# Mutations at the interface between a nanobody and a polyketide cyclase

The nanobody covers a patch of a Pseudomonadota polyketide cyclase made up of a loop rich in proline and phenylalanine, a helix face and a polar loop bearing an aspartate. All structures and binding effects described here are computed, and none is an experimental observation.

Target sequence: MFLRRSSAALVLGISATAFAQSPAPTAAQRALIDLHYSAYGVAGDAAKIFPQTTTPDFQSCGANGSDCQGREPLAGQLGGIKKGLPDMKWEVLEVIAAGDRIIVRGQGSGTPAGPFFGVPHTGRSFKVMSIDIHTLRDGKIAYTHHLEDWAGAIRQLTGQPGH

Starting nanobody: QVQLVESGGGLVQAGGSLRLSCAASGFTIRDKIPAWYRQAPGKEREWVAAILDDDTDIRYADSVKGRFTISRDNAKNTVYLQMNSLKPEDTAVYYCNVAKFSSSSSLLMYWGQGTQVTVSA

Folding the sequences together gives this model.
């Protein structure tokens, strides 16, 4: 005498949620980023561009959250750097959106017009990768954490093999 | 506020001498990298001289070697360029430059307003 237990199969409707690897920026966010970084090229006018892309209380800080510069000091430093790097370019390589934050991976390049931070003038050029983490507010950049691989740039300018 | 102010430019006959000064305020030059650049009309700004370390590594452009001397006085927070045996080709606006990395490794460059040097034949 075999007792058959009828197992009712419970079909759970599981909606597959797609996990985006890294959400693309919106068209408005991309336009903001493209305008902002146009200030970094030799033809760019950061003093005119940054009021359009940043909040009035904007701060750009180093990786440790220190050495913060507002809009006008940052524009001044970019102008000064371009005099030492008269062929300076800064390219946007990747833009990653995460809510009110935008991560930009960029590449700076230039040929120093003279000695560069302890490296004698040789006519060599460098490329430096950057990572900027921007916090947006009201469709503008309110805060930037920035990091650049200047140690890598120094090694390139010395002509020494890295590793 | 950080400021660099050049002085000592002027008109001089070929073979003459000038001494340029660059007074810094708002920071100390002791552990920084001071340099002089120049820009002739219609030319790009070019490097002239630099102190790359604590006065132990001093470099000059080939066009000025043996004629120009860069120095600094840390107590006066001032950079100098002694220019001897001046040539008409040395006619330019001369700019003081001080470069440093910030404590978070940001690149910082400071420039003076420039001082005119004119060398007549």
């Amino acid at each position: 005498m075999f007792l058959r237990r009828s197992s009712a199969a419970l079909v759970l409707g599981i909606s597959a949620t797609a996990f985006a690897q890294s959400p693309a920026p919106t068209a408005a966010q991309r336009a903001l980023i493209d305008l902002h970084y146009s200030a970094y090229g030799v033809a760019g006018d950061a003093a005119k561009i940054f009021p359009q892309t940043t909040t009035p209380d904007f701060q750009s800080c180093g990786a440790n959250g220190s050495d913060c510069q507002g809009r006008e000091p940052l524009a001044g430093q970019l102008g000064g750097i371009k005099k030492g790097l008269p062929d300076m370019k800064w390219e946007v390589l990747e833009v990653i959106a995460a809510g009110d934050r935008i991560i930009v991976r960029g590449q700076g390049s230039g040929t120093p017009a003279g000695p560069f931070f302890g490296v004698p003038h040789t006519g060599r050029s460098f490329k430096v990768m950057s990572i900027d983490i921007h916090t947006l507010r009201d469709g503008k950049i309110a805060y930037t954490h920035h990091l650049e691989d200047w140690a890598g740039a120094i090694r390139q300018l010395t002509g020494q093999p890295g590793h | 506020q950080v400021q660099l102010v050049e002085s000592g430019g002027g008109l001089v006959q070929a073979g003459g001498s000038l001494r340029l000064s660059c007074a810094a305020s708002g920071f100390t030059i002791r552990d920084k990298i001071p340099a002089w650049y120049r820009q002739a009309p219609g030319k790009e700004r070019e490097w002239v001289a630099a102190i790359l370390d604590d006065d132990t590594d001093i470099r000059y452009a080939d066009s000025v070697k043996g004629r120009f001397t860069i120095s600094r006085d840390n107590a006066k927070n001032t950079v100098y360029l002694q220019m001897n045996s001046l040539k008409p080709e040395d006619t330019a606006v001369y700019y003081c430059n001080v470069a440093k990395f910030s404590s978070s490794s940001s690149l910082l460059m400071y420039w003076g307003q420039g001082t005119q040097v004119t060398v007549s034949a």

Numbering is sequential along each chain rather than by an antibody scheme. All mutations are in the nanobody, and each candidate derives from the current lead, initially the starting design.

## 1. Leu52Val and Ser104Asp

CDR2 Leu52 rests on target Pro115, Gly118 and Pro120, while CDR3 Ser104 hydrogen-bonds to target Asp67. The pair is flagged as probably binding far more loosely than the current lead. Val52 no longer reaches Pro120. Asp104 bonds to target Ala63 and Ser66 but brings negative charge close to Asp67, so repulsion may compound the lost packing.

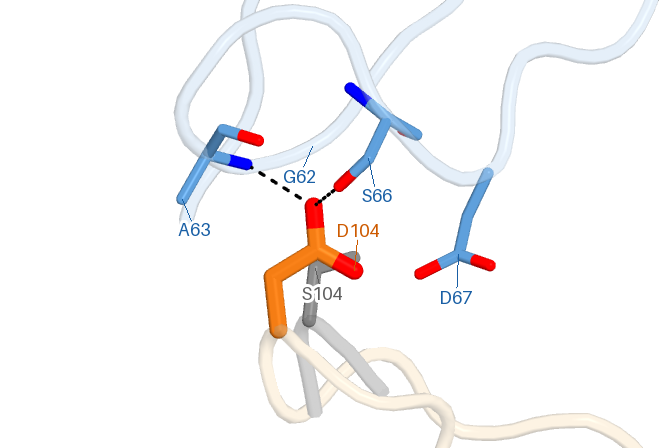
Ser104Asp near target Ala63, Ser66 and Asp67, with the old side chain gray, the new one orange and the target blue. Here and below, any dashes link polar atoms that lie close in one sampled model; some don't hold up in repeat predictions, and the text doesn't count them.

## 2. Ser105Gly

Ser105 in CDR3 only grazes target Trp150. Predicted binding strength seems higher for the variant, which becomes the current lead. Gly105 is equally peripheral, so contacts do not explain the gain, though added backbone freedom might.

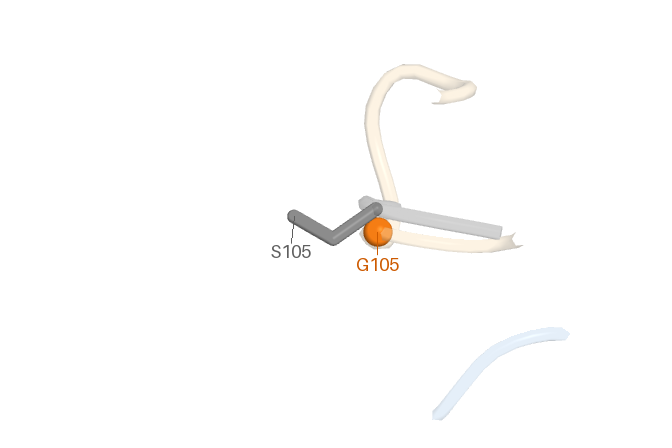
Ser105Gly, with no target residue near enough to draw.

## 3. Ile33Phe and Lys100Arg

CDR1 Ile33 lies against target Phe117, which CDR3 Lys100 merely brushes. For this binder, the pair is predicted to help binding, and both mutations are retained. Phe33 extends to target Gly118, while Arg100 stays marginal and nanobody Met109 loses its hydrogen bond to target Gln77. Broader coverage by the ring is a plausible cause, although neither mutation is tested alone.

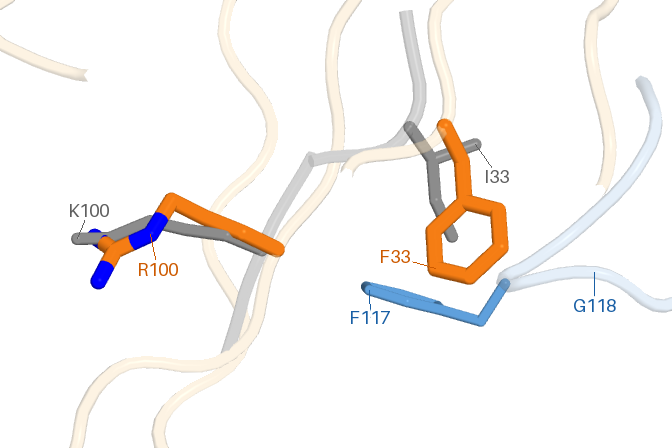
Ile33Phe and Lys100Arg with target Phe117 and Gly118.

## 4. Ser103Arg

CDR3 Ser103 hydrogen-bonds to target Asp67. With Ser103Arg, modelled binding comes out weaker than for the current lead. Despite its opposite charge, arginine makes no salt bridge and scarcely meets Asp67. The lost hydrogen bond probably matters in this version of the loop.

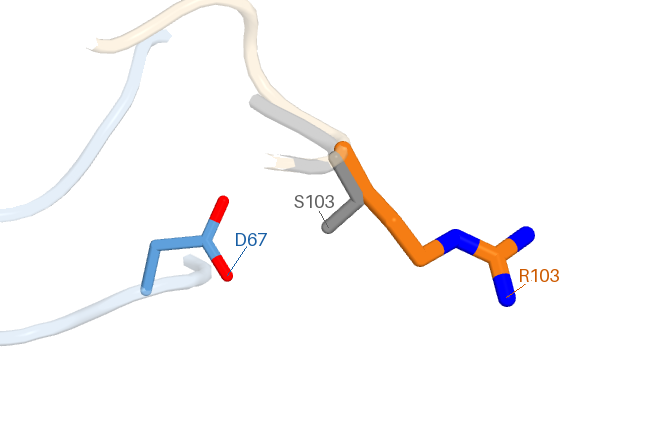
Ser103Arg and target Asp67.

## 5. Ala50Gly, Ser102Asp and Gly105Arg

CDR2 Ala50 touches target Pro115; in CDR3, Ser102 bonds to target Asp67 and Gly105 skims target Trp150. The variant's affinity is estimated to be far below that of the current lead. No reliable complex emerges, leaving lost packing, acid repulsion and loop crowding as possibilities that cannot be separated.

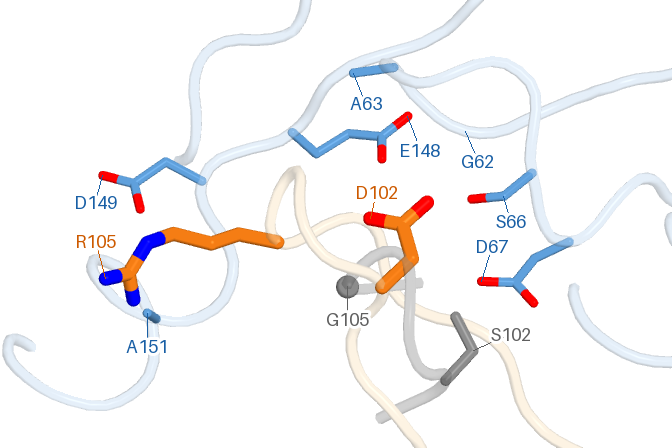
Gly105Arg and Ser102Asp with target residues including Asp67, Glu148 and Asp149.

## 6. Ala50Phe

The Ala50 methyl group sits against target Pro115. This mutation is flagged as probably giving much looser binding than the current lead. The model finds no convincing placement, suggesting that a phenyl ring is too large for this space.

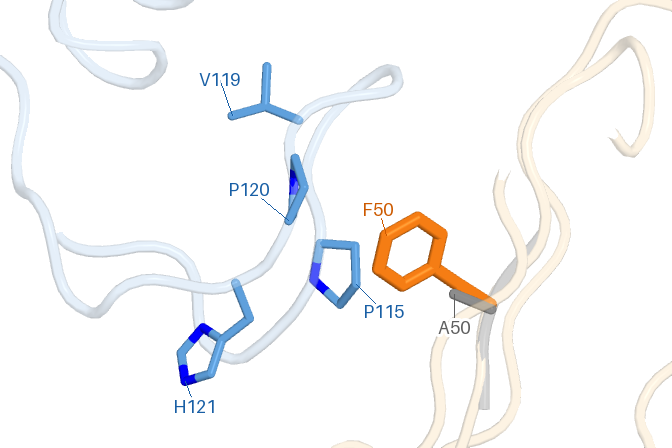
Ala50Phe, overlaid on the earlier design's pose, with target Pro115, Val119, Pro120 and His121.

## 7. Ser106Phe and Leu108Phe

In CDR3, Ser106 lightly touches target Gln77 and His146, and Leu108 leans on Gln77. Computed binding strength seems level with the current lead, which stays in place. Phe106 spreads over target Cys61, Gly62, Asp67 and His146, and Phe108 adds target Gln69. However, nanobody Phe101 leaves target Trp150 and Ile154, and nanobody Leu107 leaves target Ile81, perhaps cancelling the gains.

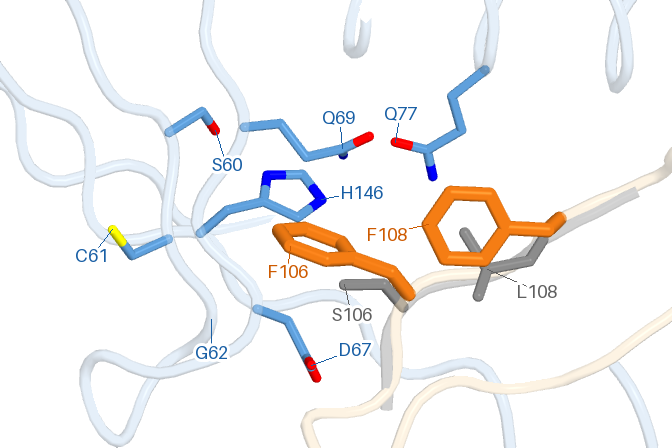
Ser106Phe and Leu108Phe with target Gly62, Asp67, Gln69, Gln77 and His146.

## 8. Phe33Trp and Ser104Arg

Phe33 covers target Phe117 and Gly118, while Ser104 nestles against target Gly62 and Ala63 and bonds to Asp67. For this binder, the pair is expected to hinder binding severely. The binding mode becomes uncertain, and either larger side chain could be responsible.

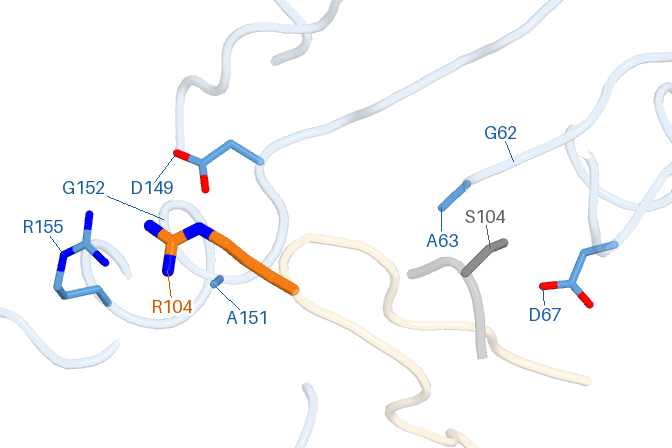
Ser104Arg, overlaid on the earlier design's pose, with target Asp67, Asp149 and Arg155.

## 9. Phe33Met and Ser104Asn

These mutations replace the ring on target Phe117 and Gly118 and the hydroxyl beside target Asp67. With both, predicted binding comes out much weaker than for the current lead. Met33 keeps only Phe117. Asn104 bonds to target Ser66 and Asp67 but lacks serine's backbone hydrogen bond, hinting that geometry matters as well as polarity.

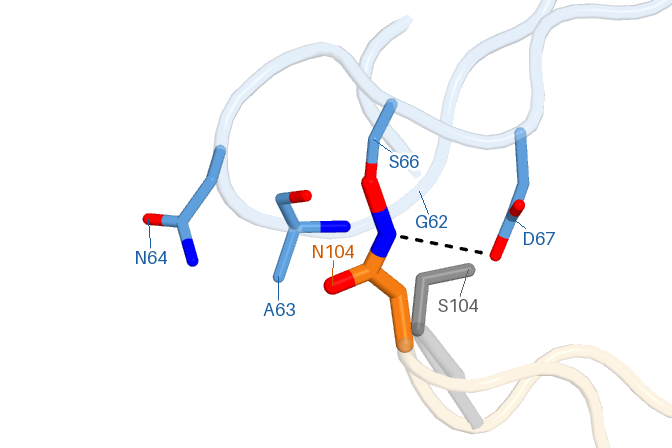
Ser104Asn with target Gly62, Ala63, Ser66 and Asp67.

## 10. Ser102Gly, Ser103Arg and Leu108Phe

Both serines hydrogen-bond to target Asp67, and Leu108 contacts target Gln77. The variant's affinity is estimated to exceed that of the current lead, and all three mutations carry forward. Gly102 makes little contact, Arg103 now forms a backbone hydrogen bond to Asp67, and Phe108 spans Asp67 and Gln77. Nanobody Met109 gains target Phe117, although Phe101 and Leu107 lose the same contacts as in candidate 7. Since Ser103Arg alone is unfavorable, its neighbors may let the loop settle differently.

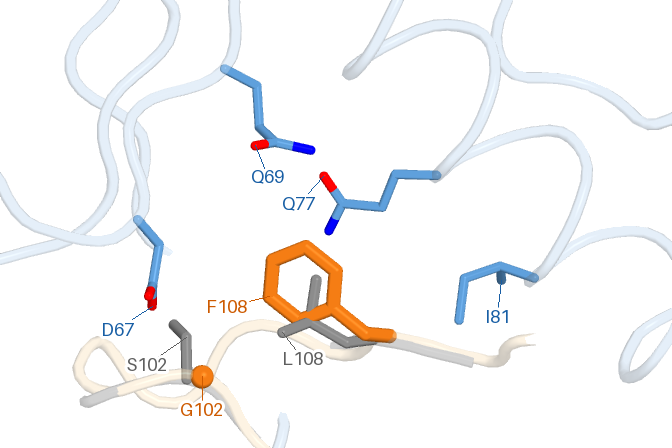
Leu108Phe and Ser102Gly with target Asp67, Gln69, Gln77 and Ile81.

## 11. Ser104Gly

Ser104 now bonds to target Ser66 and Asp67 through its backbone, and to Asp67 through its hydroxyl. The mutation is flagged as probably binding far less tightly than the current lead. No dependable pose results from this single change, suggesting that serine's side chain helps anchor CDR3.

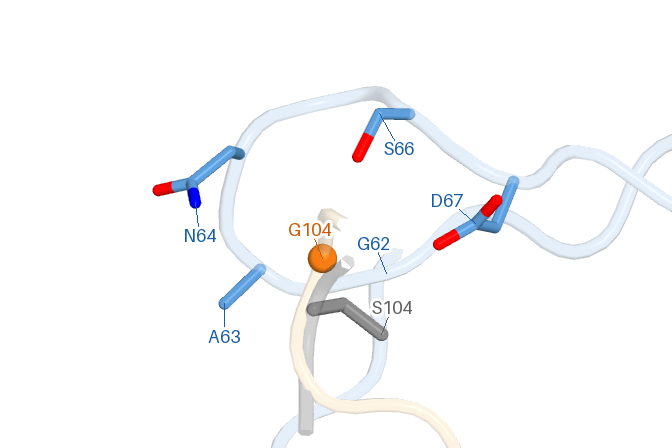
Ser104Gly with target Gly62, Ala63, Ser66 and Asp67.

## 12. Ser104Tyr, Leu107Ala and Met109Trp

Ser104 bonds to target Asp67. Further along CDR3, Leu107 meets target Phe116, Phe117 and Trp150, and Met109 meets target Ile81, Gly84 and Phe117. Predicted binding strength seems far lower than for the current lead. The complex cannot be placed with confidence, possibly because polar and hydrophobic contacts are disturbed together.

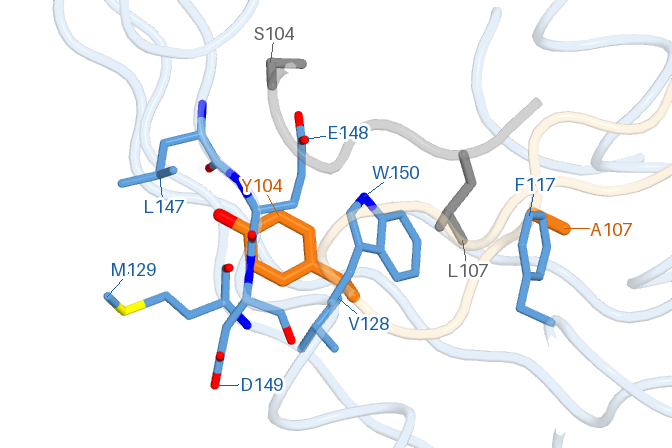
Ser104Tyr and Leu107Ala, overlaid on the earlier design's pose, with target Phe117, Glu148 and Trp150.

## 13. Phe33Val, Phe101Leu and Phe108Tyr

Phe33 and CDR3 Phe101 both contact target Phe117, while Phe108 lies on target Asp67 and Gln77. For this binder, the combination is predicted to hinder binding greatly. Leu101 adds target Trp150 and Tyr108 bonds to the Asp67 backbone, but Val33 and nanobody Met109 both lose Phe117. Reduced burial of that ring may outweigh the additions.

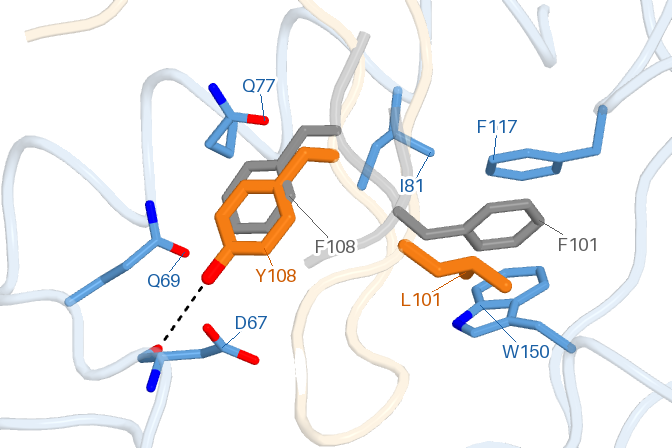
Phe108Tyr and Phe101Leu with target Asp67, Gln77, Phe117 and Trp150.

## 14. Phe33Ser and Leu107Tyr

Both original residues touch target Phe117, and Leu107 also reaches target Phe116 and Trp150. With this pair, computed binding comes out weaker than for the current lead. Ser33 has no lasting contact, and Tyr107 loses Trp150 and a backbone bond to target Gln77. Nanobody Ala99 and Met109 also leave Phe117, so poorer hydrophobic packing is a likely contributor.

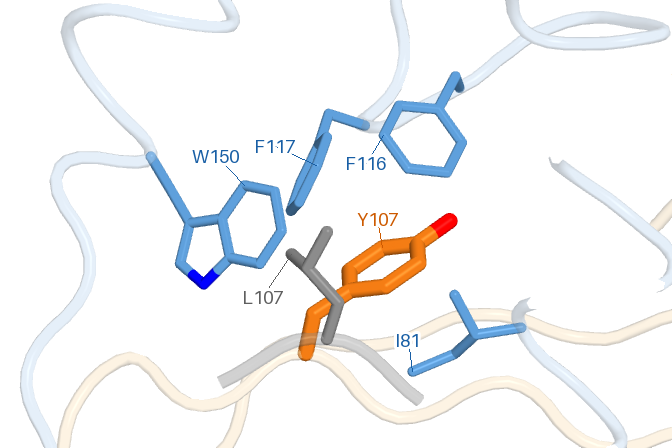
Leu107Tyr with target Ile81, Phe116, Phe117 and Trp150.

## 15. Gly105Phe and Leu107Trp

Gly105 grazes target Asp67 and Trp150, while Leu107 sits among the target's aromatic rings. The variant's affinity is estimated to be much lower than that of the current lead. No credible arrangement is found, perhaps because the added bulk crowds CDR3.

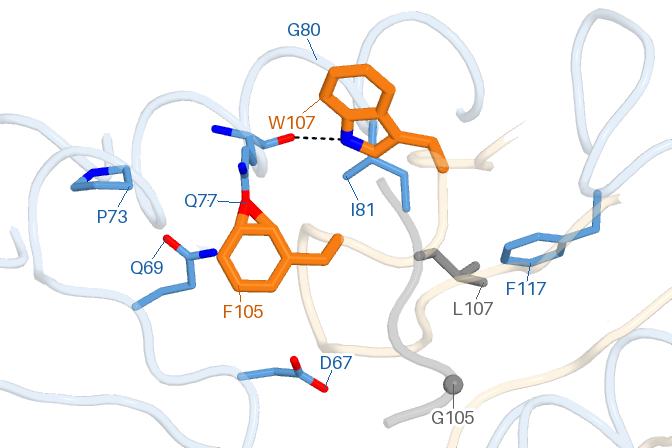
Leu107Trp and Gly105Phe with target Asp67, Gln77, Ile81 and Phe117.

## 16. Phe33Asp, Ser106Asn and Leu107Pro

Phe33 and Leu107 flank target Phe117, and Ser106 makes only glancing contacts, including target His146. The set is flagged as probably binding far more loosely than the current lead. Asp33 bonds to the target Gly118 backbone and Asn106 to His146, but Asp33 loses Phe117, and Pro107 loses target Phe116 and the backbone bond to target Gln77. The new polar contacts apparently fail to compensate.

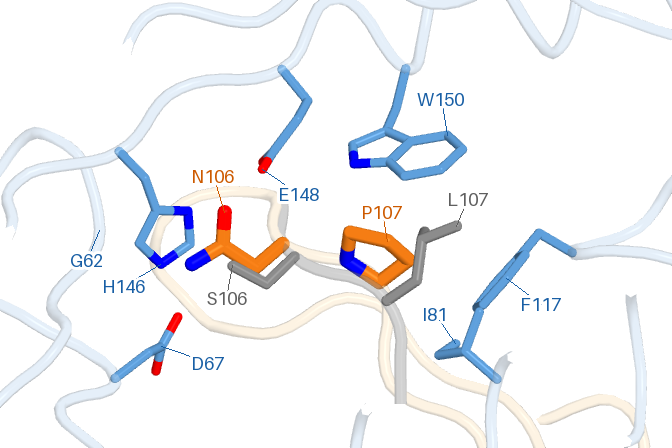
Leu107Pro and Ser106Asn with target Phe117, His146 and Trp150.

## The final design and what the target favors

Candidate 10 is the best overall, with a confidently modelled interface and far stronger predicted binding than the starting design. It carries Ile33Phe, Lys100Arg, Ser102Gly, Ser103Arg, Ser105Gly and Leu108Phe.

Final nanobody: QVQLVESGGGLVQAGGSLRLSCAASGFTIRDKFPAWYRQAPGKEREWVAAILDDDTDIRYADSVKGRFTISRDNAKNTVYLQMNSLKPEDTAVYYCNVARFGRSGSLFMYWGQGTQVTVSA

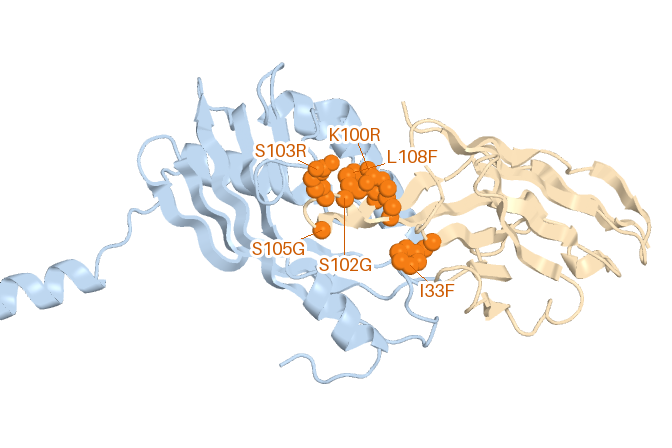
The final complex, with the target pale blue, the nanobody pale orange and mutated side chains as orange spheres.

The predictions favor hydrophobic enclosure of target Phe117 by nanobody Phe33, Ala99, Phe101, Leu107 and Met109. Phenylalanine at 33 and leucine at 107 fare best, although their alternatives are tested only in combination. Around target Pro115, the favored arrangement is a small Ala50 with Trp47 and Leu52, while nanobody Trp111 lies on the target helix at Gly80 and Lys83.

At target Asp67, the predictions favor a compact hydrogen-bonding Ser104 and glycine at nanobody position 105. Arg103 is favored only together with Gly102 and Phe108. The changes to avoid are a bulky ring at 50, replacement of Ser104 and, more tentatively, acids near Asp67 or trading packing on Phe117 for hydrogen bonds.